# Reading a nanobody interface on SrrA, one variant at a time

The target is the transcriptional regulatory protein SrrA, or possibly a single domain of it.

Target sequence: MTVTAAGQVVSLTVREFEILALLMSNPQKVFTRAQLYEEVWGEEFFGDDNTVNVHVSNLRSKLNRACGTEYIKTVWGIGFKMNEL

Starting nanobody, numbered sequentially along the chain: QVQLQESGGGLVQAGGSLRLSCAASGSTDTINIVGWYRQAPGKLRELVAAISSGGGTFYADSVKGRFTISRDNAKNTVYLQMNSLKAEDTAVYYCNALSLLDYKLYVYWGQGTQVTVSS

This is the structural model for those sequences.
């Protein structure tokens, strides 16, 4: 008898996926909103755009629901990262 | 699909050491993060340590300086070296893997290995 462990699958939007991939590639780095925006959207960041915050909030909710833990940390006044320093 | 198998748990006296192993099989090239969680009876599961494919590591404050996570890519195995063990480290330890692929996050869990620290 073979026991197969079931995995969980979380569907991500394109932007959620790209943000998470970037954070995971360098989990100790704090990425600013400008860095995330410019890397993921490929456009210059003009400061007051709330787009990154919205996508990170949605991504954080999905991760917490799937894993039961906070993988994305907000570094207040700076940006976001994958792990605690 | 990824399968995770923990080993190395057991009974150890306080102050002792154990090394846990998490062997991964299947589509292991897709794994981005491997983590060790633990759950004591009546408590929530908590992240203890994690290691990314790039080598970055995390540790819970309660284990910093005592536990070390490491990876052997040739064996597709992640280790948790646990030193200076305390009674409060007693728990079932679970291996967890995150794989980011094709706009999906895949979350895998092992079956767990018991660690019991006697005083």
């Amino acid at each position: 008898m073979t026991v197969t462990a079931a995995g969980q699958v979380v569907s991500l939007t394109v932007r959620e996926f790209e943000i998470l991939a970037l954070l995971m590639s360098n989990p100790q780095k704090v990425f600013t909103r400008a860095q995330l925006y410019e890397e993921v959207w490929g456009e210059e960041f003009f400061g007051d755009d709330n787009t990154v915050n919205v996508h990170v909030s949605n991504l954080r909710s999905k991760l917490n629901r799937a894993c039961g833990t906070e993988y994305i940390k907000t570094v207040w006044g700076i940006g976001f990262k994958m792990n605690e320093l | 699909q990824v399968q995770l198998q923990e080993s190395g748990g057991g009974l150890v006296q306080a102050g002792g050491s154990l090394r846990l192993s998490c062997a991964a099989s299947g589509s292991t090239d897709t794994i981005n993060i491997v983590g060790w969680y633990r759950q004591a009876p009546g408590k929530l599961r908590e992240l203890v340590a994690a290691i990314s494919s790039g080598g970055g590591t995390f540790y819970a404050d309660s284990v910093k300086g005592r536990f070390t996570i490491s990876r052997d890519n040739a064996k597709n195995t992640v280790y948790l070296q646990m030193n200076s063990l305390k009674a409060e480290d007693t728990a079932v330890y679970y291996c967890n893997a995150l794989s980011l692929l094709d706009y999906k996050l895949y979350v895998y869990w092992g079956q767990g290995t018991q660690v019991t620290v006697s005083s």

Every structure and every effect on binding described here is computed, taken from how a structure prediction model judges the interface, and none of it has been measured.

## The CDR3 tip and its neighbours

The starting nanobody is the first parent. In CDR2, its Thr57 only grazes the target's Gln28. In CDR3, Leu101 just reaches the target's Phe17, while Tyr103 shares a backbone-to-backbone H-bond with the target's Leu12 and lies against Val14 and Phe17. What does T57S + L101W + Y103I do?

Prediction: affinity stays about the same, so the parent is kept. Ser57 gains a backbone H-bond to Gln28, Trp101 still only brushes Phe17, and Ile103 keeps every contact Tyr103 had. A likely reason is that isoleucine, like tyrosine, can cover a nonpolar surface.

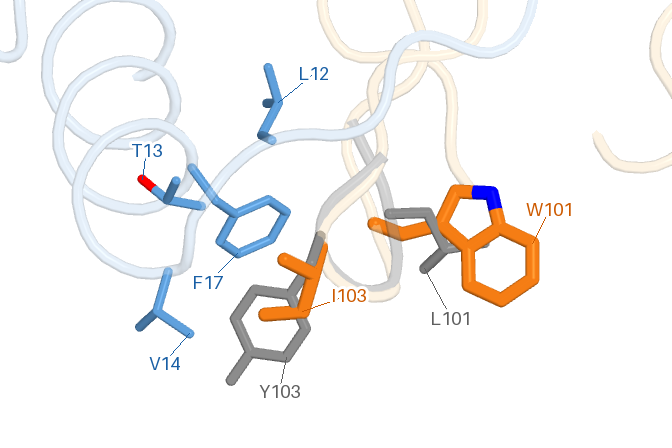
Close-up of Y103I and L101W near the target's Leu12, Val14 and Phe17, with the old side chains in gray, the new ones in orange and the target's residues in blue. In every panel, a dashed line is a polar contact in that particular model; some don't hold up in repeat predictions, and the text doesn't count them.

Now take I33V + Y103K + K104R. Ile33, in CDR1, touches the target's Met24. Tyr103 holds the contacts just described, and its neighbour Lys104 rests on the target's Val9. How does the complex respond?

Prediction: the variant is predicted to destabilize the complex, and the parent stays. The model does not settle on a reliable placement, so no new contacts can be read. Lys103 would bring a charge to the nonpolar Val14 and Phe17, which may be part of the cost, though three mutations are mixed here.

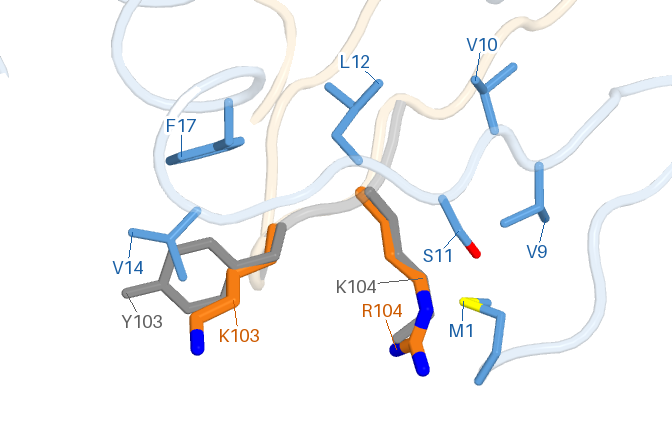
Close-up of Y103K and K104R near the target's Val9, Leu12, Val14 and Phe17.

## The CDR3 strand and position 58

Phe58, in CDR2, leans on the target's Asn83. Leu105, in CDR3, pairs backbone to backbone with the target's Val10 and lies against Leu20 and Leu63. Tyr108, at the end of CDR3, covers the target's Gly7. What follows from F58Y + L105I + Y108R?

Prediction: affinity increases by a large margin, and this variant becomes the parent. Tyr58 now contacts Glu84 and Leu85. Ile105 keeps its backbone H-bond and adds Leu12 to its nonpolar contacts, while Arg108 hardly meets Gly7. Elsewhere, the side chain of the binder's Tyr37 forms H-bonds to Thr69 and to the backbone of Cys67. The added contacts fit the gain, but the three mutations arrive together and none can be credited alone.

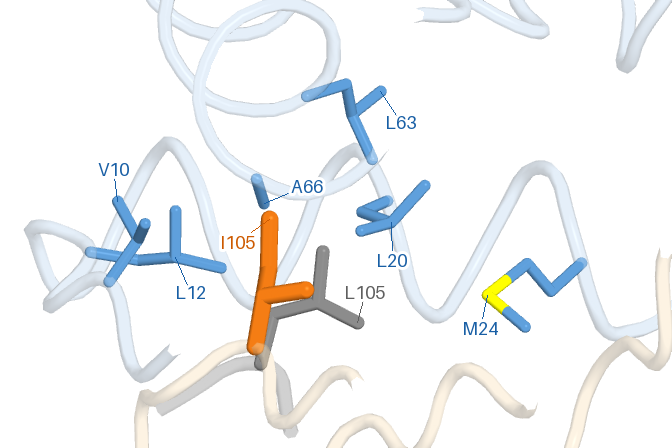
Close-up of L105I near the target's Val10, Leu12, Leu20 and Leu63.

In the new parent, Val107 pairs backbone to backbone with the target's Gln8 and touches Ala66 and Cys67. Tyr103 and Ile105 keep the roles already described. What if all three change, as Y103G + I105F + V107E?

Prediction: affinity decreases sharply, and the parent stays. No dependable placement emerges. One plausible reason is lost nonpolar cover, since Gly103 has no side chain to offer and Glu107 brings a charge.

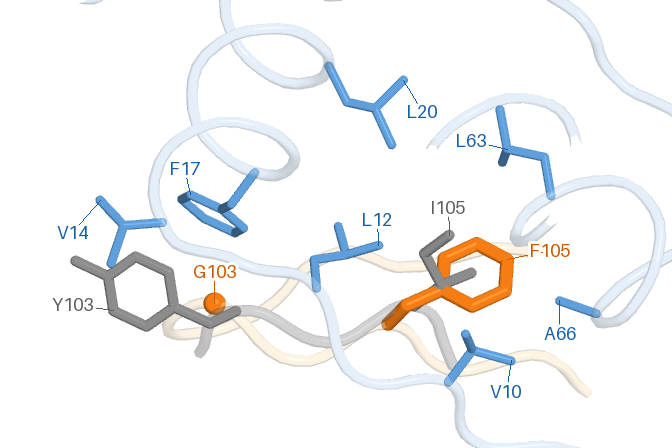
Close-up of I105F and Y103G, laid onto the earlier design's pose, near the target's Val10, Leu12, Val14 and Phe17.

Lys104 and Tyr106 both rest on the target's Val9, on either side of Ile105. Does K104F + I105L + Y106M, which makes all three positions nonpolar, suit this stretch?

Prediction: the variant is predicted to destabilize the complex strongly, and it is not carried forward. The binder again lacks a trustworthy position. All three new side chains are hydrophobic, so missing greasiness is an unlikely cause, and the contacts do not explain the drop.

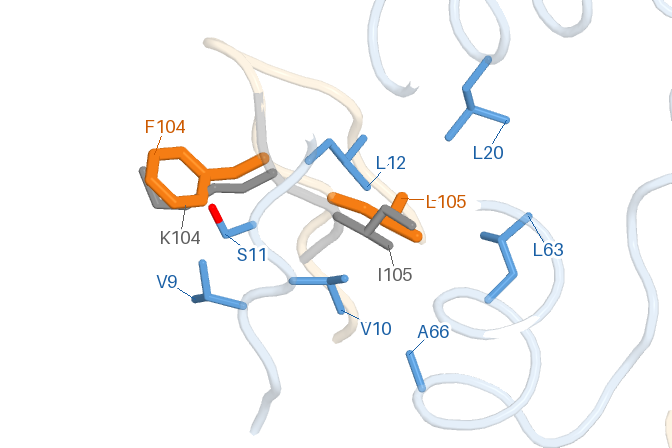
Close-up of I105L and K104F near the target's Val9, Val10, Leu12 and Leu20.

Consider the smaller change K104S + V107M. Lys104 covers the target's Val9, and Val107 sits by Ala66 and Cys67 while pairing with Gln8. Can a shorter side chain at one position and a longer one at the other be absorbed?

Prediction: a large loss of affinity, with the parent unchanged. The modelled placement is too uncertain to show contacts. Size may matter at either position, as serine reaches less far than lysine and methionine is bulkier than valine, but the pair is not separated.

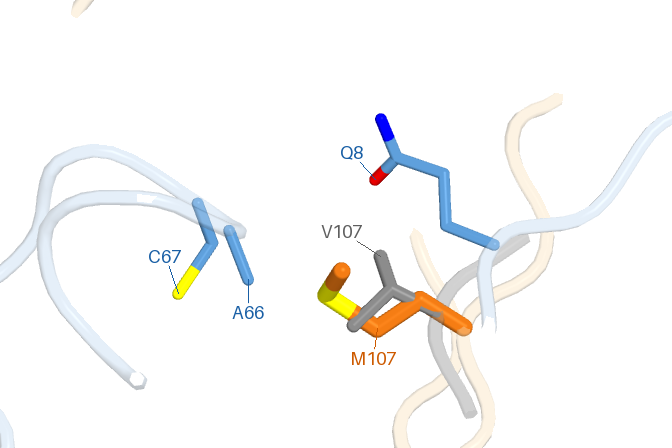
Close-up of V107M near the target's Gln8, Ala66 and Cys67.

Next comes I105V + V107S, in the same strand. Ile105 touches the target's Leu12, Leu20 and Leu63, and Val107 touches Ala66 and Cys67. What does trimming both do?

Prediction: affinity decreases, and the parent is retained. This time the placement is clear. Both backbone pairings survive, and the side chain of Ser107 gains an H-bond to the backbone of Ala66 but gives up Cys67. Val105 loses Leu20, which fits its smaller size and may help explain the decline.

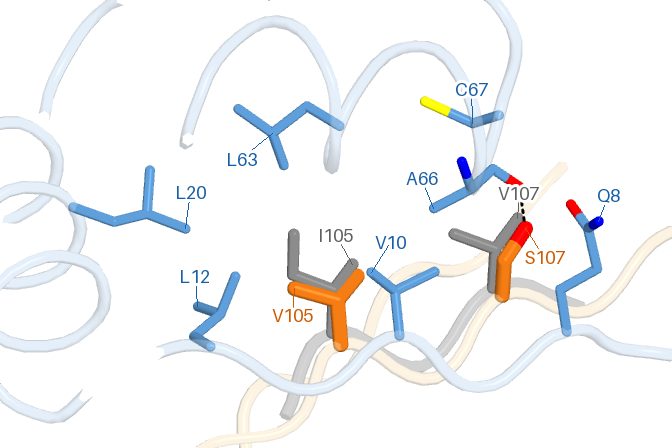
Close-up of I105V and V107S near the target's Gln8, Leu20, Ala66 and Cys67.

## Inner CDR2 and the CDR3 leucines

Ala50, in CDR2, barely meets the target's Tyr71 and Leu85. Tyr103 covers Val14 and Phe17, and Tyr106 rests on Val9. How does A50D + Y103G + Y106V fare?

Prediction: the variant is predicted to destabilize the complex severely, so the parent remains. No contacts can be read with confidence. Asp50 would place a charge near the nonpolar Leu85, a plausible penalty, but the other two mutations could matter as much.

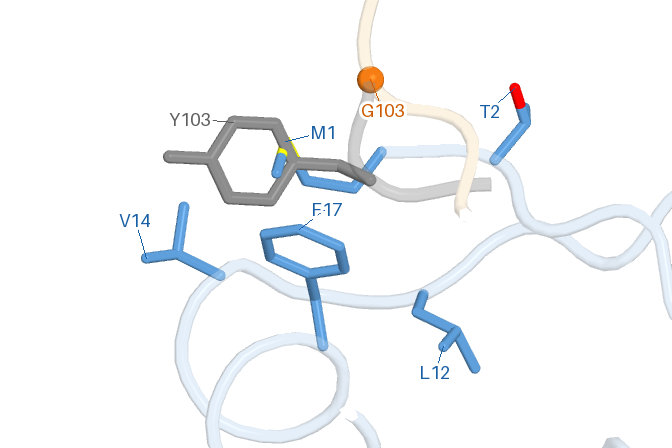
Close-up of Y103G near the target's Leu12, Val14 and Phe17.

Tyr58 lies against the target's Glu84 and Leu85, and Leu98, in CDR3, against Tyr71. Would isoleucine serve at both positions, as Y58I + L98I?

Prediction: affinity falls steeply, and the parent is kept. The new side chains have no reliable modelled position. Ile58 lacks the aromatic ring of tyrosine, which may be the larger change, since Ile98 stays hydrophobic and similar in size.

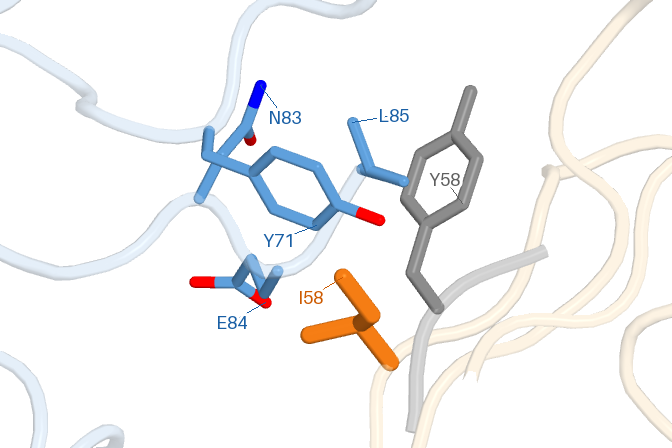
Close-up of Y58I near the target's Tyr71, Asn83, Glu84 and Leu85.

Back in the strand, Y103G + K104E + I105F changes three neighbours at once. They touch, in turn, the target's Val14 and Phe17, its Val9, and its Leu12, Leu20 and Leu63. What is the result?

Prediction: a large decrease in affinity, and no change of parent. The placement is again unreliable. Gly103 leaves nothing to cover Val14 and Phe17, a likely weakness, though glycine has so far always been tested in company.

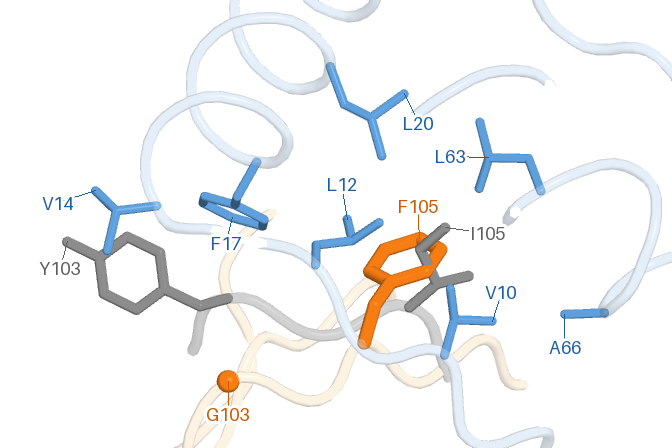
Close-up of I105F and Y103G near the target's Val10, Val14, Phe17 and Leu20.

Leu100 reaches into a nonpolar group on the target: Phe17, Leu20, Ala21 and Met24. Leu98 touches Tyr71, and Asp102 only skims Phe17. What does L98P + L100M + D102N do here?

Prediction: the complex is predicted to be strongly destabilized, and the parent stands. No pose is firm enough to compare. Proline restricts the backbone, so Pro98 may disturb the loop, but the trio does not isolate it.

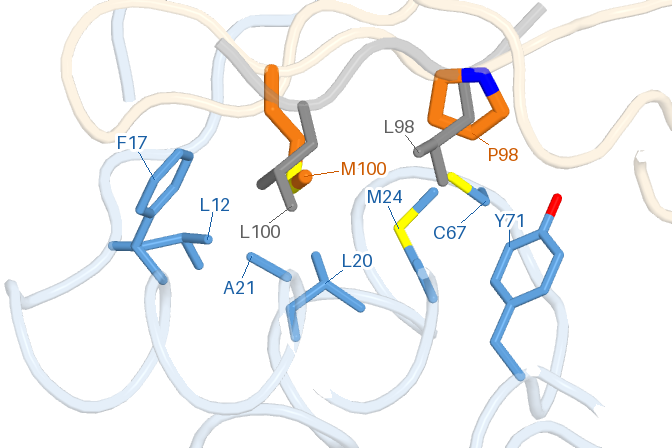
Close-up of L100M and L98P near the target's Phe17, Leu20, Met24 and Tyr71.

## CDR1 with the CDR3 strand

In the current parent, Ile33 touches the target's Met24, Tyr71 and Leu85, and Lys104 still covers Val9. Both mutations in I33V + K104R are conservative. Do they pass unnoticed?

Prediction: they do not. Affinity drops by a large margin, and the parent stays. The model offers no confident arrangement. Val33 is slightly smaller and Arg104 keeps the positive charge, so the contacts give no ready explanation for so large an effect.

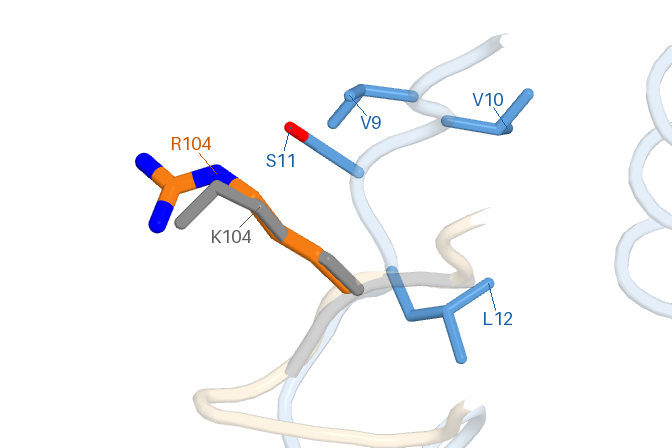
Close-up of K104R near the target's Val9, Val10, Ser11 and Leu12.

Serine returns at position 107, now with Ile105 left in place, in L101M + V107S. Leu101 barely touches the target's Phe17, while Val107 meets Ala66 and Cys67. Which way does this variant go?

Prediction: affinity increases, and this variant becomes the parent. Met101 still only grazes Phe17. Ser107 keeps its backbone pairing with Gln8, and its side chain forms an H-bond to the backbone of Ala66. The binder's Leu47 now touches Tyr71, and Leu98 reaches Cys67. The new H-bond is a reasonable source of the gain, but L101M is not ruled out.

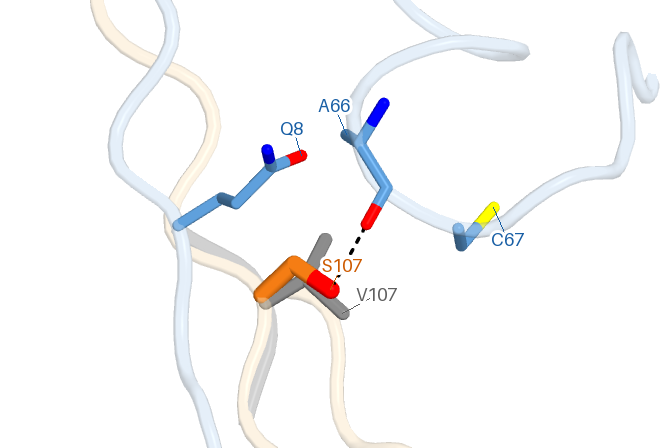
Close-up of V107S near the target's Gln8, Ala66 and Cys67.

## Position 58 and the ends of CDR3

In this parent, Tyr58 lies against the target's Asn83 and Leu85, and Asn96, early in CDR3, barely meets Cys67. What does Y58L + N96S change?

Prediction: the variant is predicted to destabilize the complex strongly, and the parent holds. Leu58 touches Asn83, Leu85 and also Tyr71, while Ser96 has no lasting contact. More neighbours at position 58 do not bring more affinity. The missing aromatic ring may matter, but the contacts alone do not account for the loss.

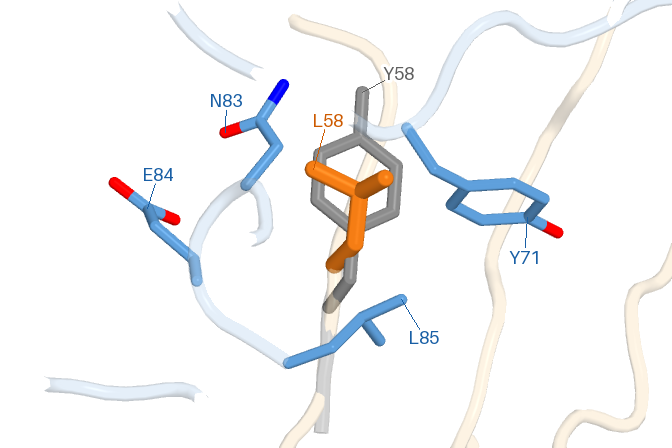
Close-up of Y58L near the target's Tyr71, Asn83, Glu84 and Leu85.

Ile33 and Ile105 both sit against nonpolar parts of the target, the first at Met24, Tyr71 and Leu85, the second at Leu12, Leu20 and Leu63. Is I33V + I105L an even trade?

Prediction: affinity decreases, and the parent remains. Leu105 keeps all its contacts and adds Ala66. Val33 keeps Tyr71 and Leu85 but loses Met24, a plausible result of its smaller size and a possible reason for the decline.

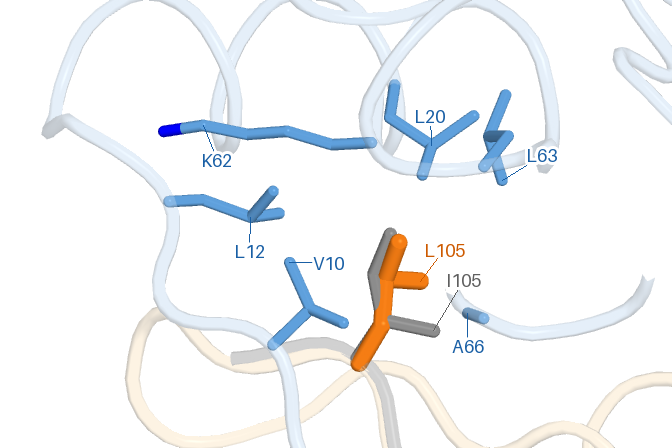
Close-up of I105L near the target's Val10, Leu12, Leu20, Leu63 and Ala66.

M101R + Y103R puts two arginines at the CDR3 tip. Met101 only brushes the target's Phe17, and Tyr103 covers Val14 and Phe17. How do the charges fare?

Prediction: the variant is predicted to destabilize the complex, so the parent is kept. Arg101 has no steady contact. Arg103 retains the backbone pairing with Leu12 and still touches Val14 and Phe17, but a charged group is probably a poor match for that nonpolar pair.

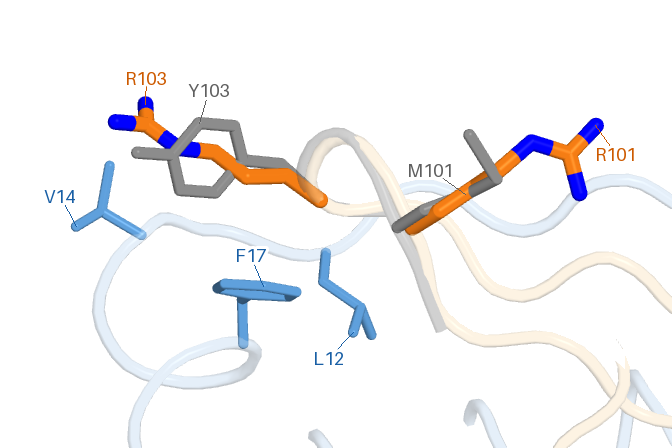
Close-up of Y103R and M101R near the target's Leu12, Val14 and Phe17.

Finally, Y58F + Y103L removes two hydroxyl groups. Tyr58 sits by the target's Asn83 and Leu85, and Tyr103 by Val14 and Phe17. Does either position need its tyrosine?

Prediction: affinity is essentially unchanged, and the parent stays. Phe58 touches Asn83 and Glu84, and Leu103 keeps all of Tyr103's contacts. Phenylalanine preserves the ring and leucine the nonpolar character, which may be what these positions require.

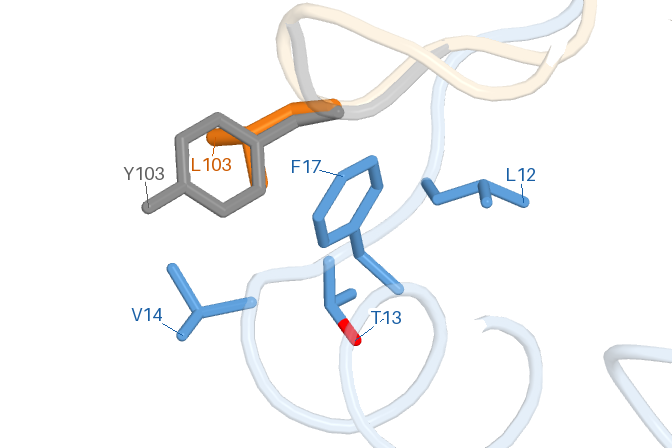
Close-up of Y103L near the target's Leu12, Val14 and Phe17.

## The full interface

The best design overall is the L101M + V107S variant, which also carries F58Y, L105I and Y108R. Its predicted affinity is far above that of the starting nanobody, and its interface is modelled with confidence.

Final sequence: QVQLQESGGGLVQAGGSLRLSCAASGSTDTINIVGWYRQAPGKLRELVAAISSGGGTYYADSVKGRFTISRDNAKNTVYLQMNSLKAEDTAVYYCNALSLMDYKIYSRWGQGTQVTVSS

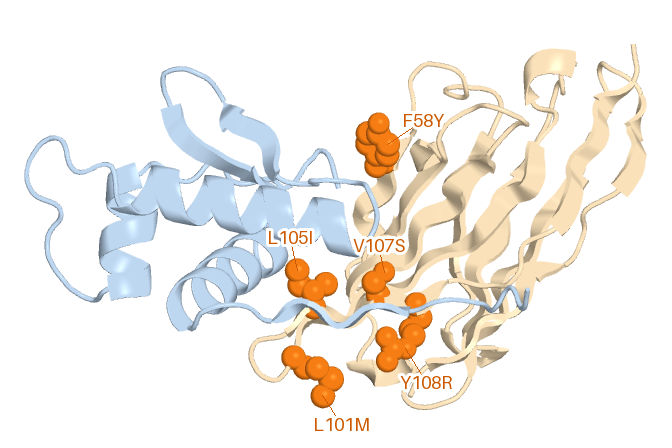
The whole final complex, with the target in pale blue, the binder in pale orange, and the side chains that differ from the start as orange spheres.

## What this target wants from a binder

The predictions favor a CDR3 that pairs with the target's strand through the backbones of residues 103, 105 and 107, opposite Leu12, Val10 and Gln8. Position 103 wants a nonpolar or aromatic side chain over Val14 and Phe17. Tyrosine, isoleucine and leucine all serve, while variants with lysine, arginine or glycine lose affinity. Position 105 favors isoleucine; variants that put valine, leucine or phenylalanine there in its place all decline, though never as single mutations. At 107, serine looks best when Ile105 is kept, and glutamate and methionine are best avoided.

Position 58 favors an aromatic ring beside Asn83, Glu84 and Leu85, since phenylalanine is tolerated where variants with isoleucine or leucine fall sharply. Ile33, Leu98, Leu100, Lys104 and Tyr106 are safest left alone: every variant that changes one of them is predicted to be worse, but always with other mutations present, so their separate weights are unknown. Position 101 touches little and accepts leucine, tryptophan or methionine. Above all, the predictions advise against placing charge or glycine where CDR3 covers the target's nonpolar surface, and against judging a mutation by its number of contacts alone.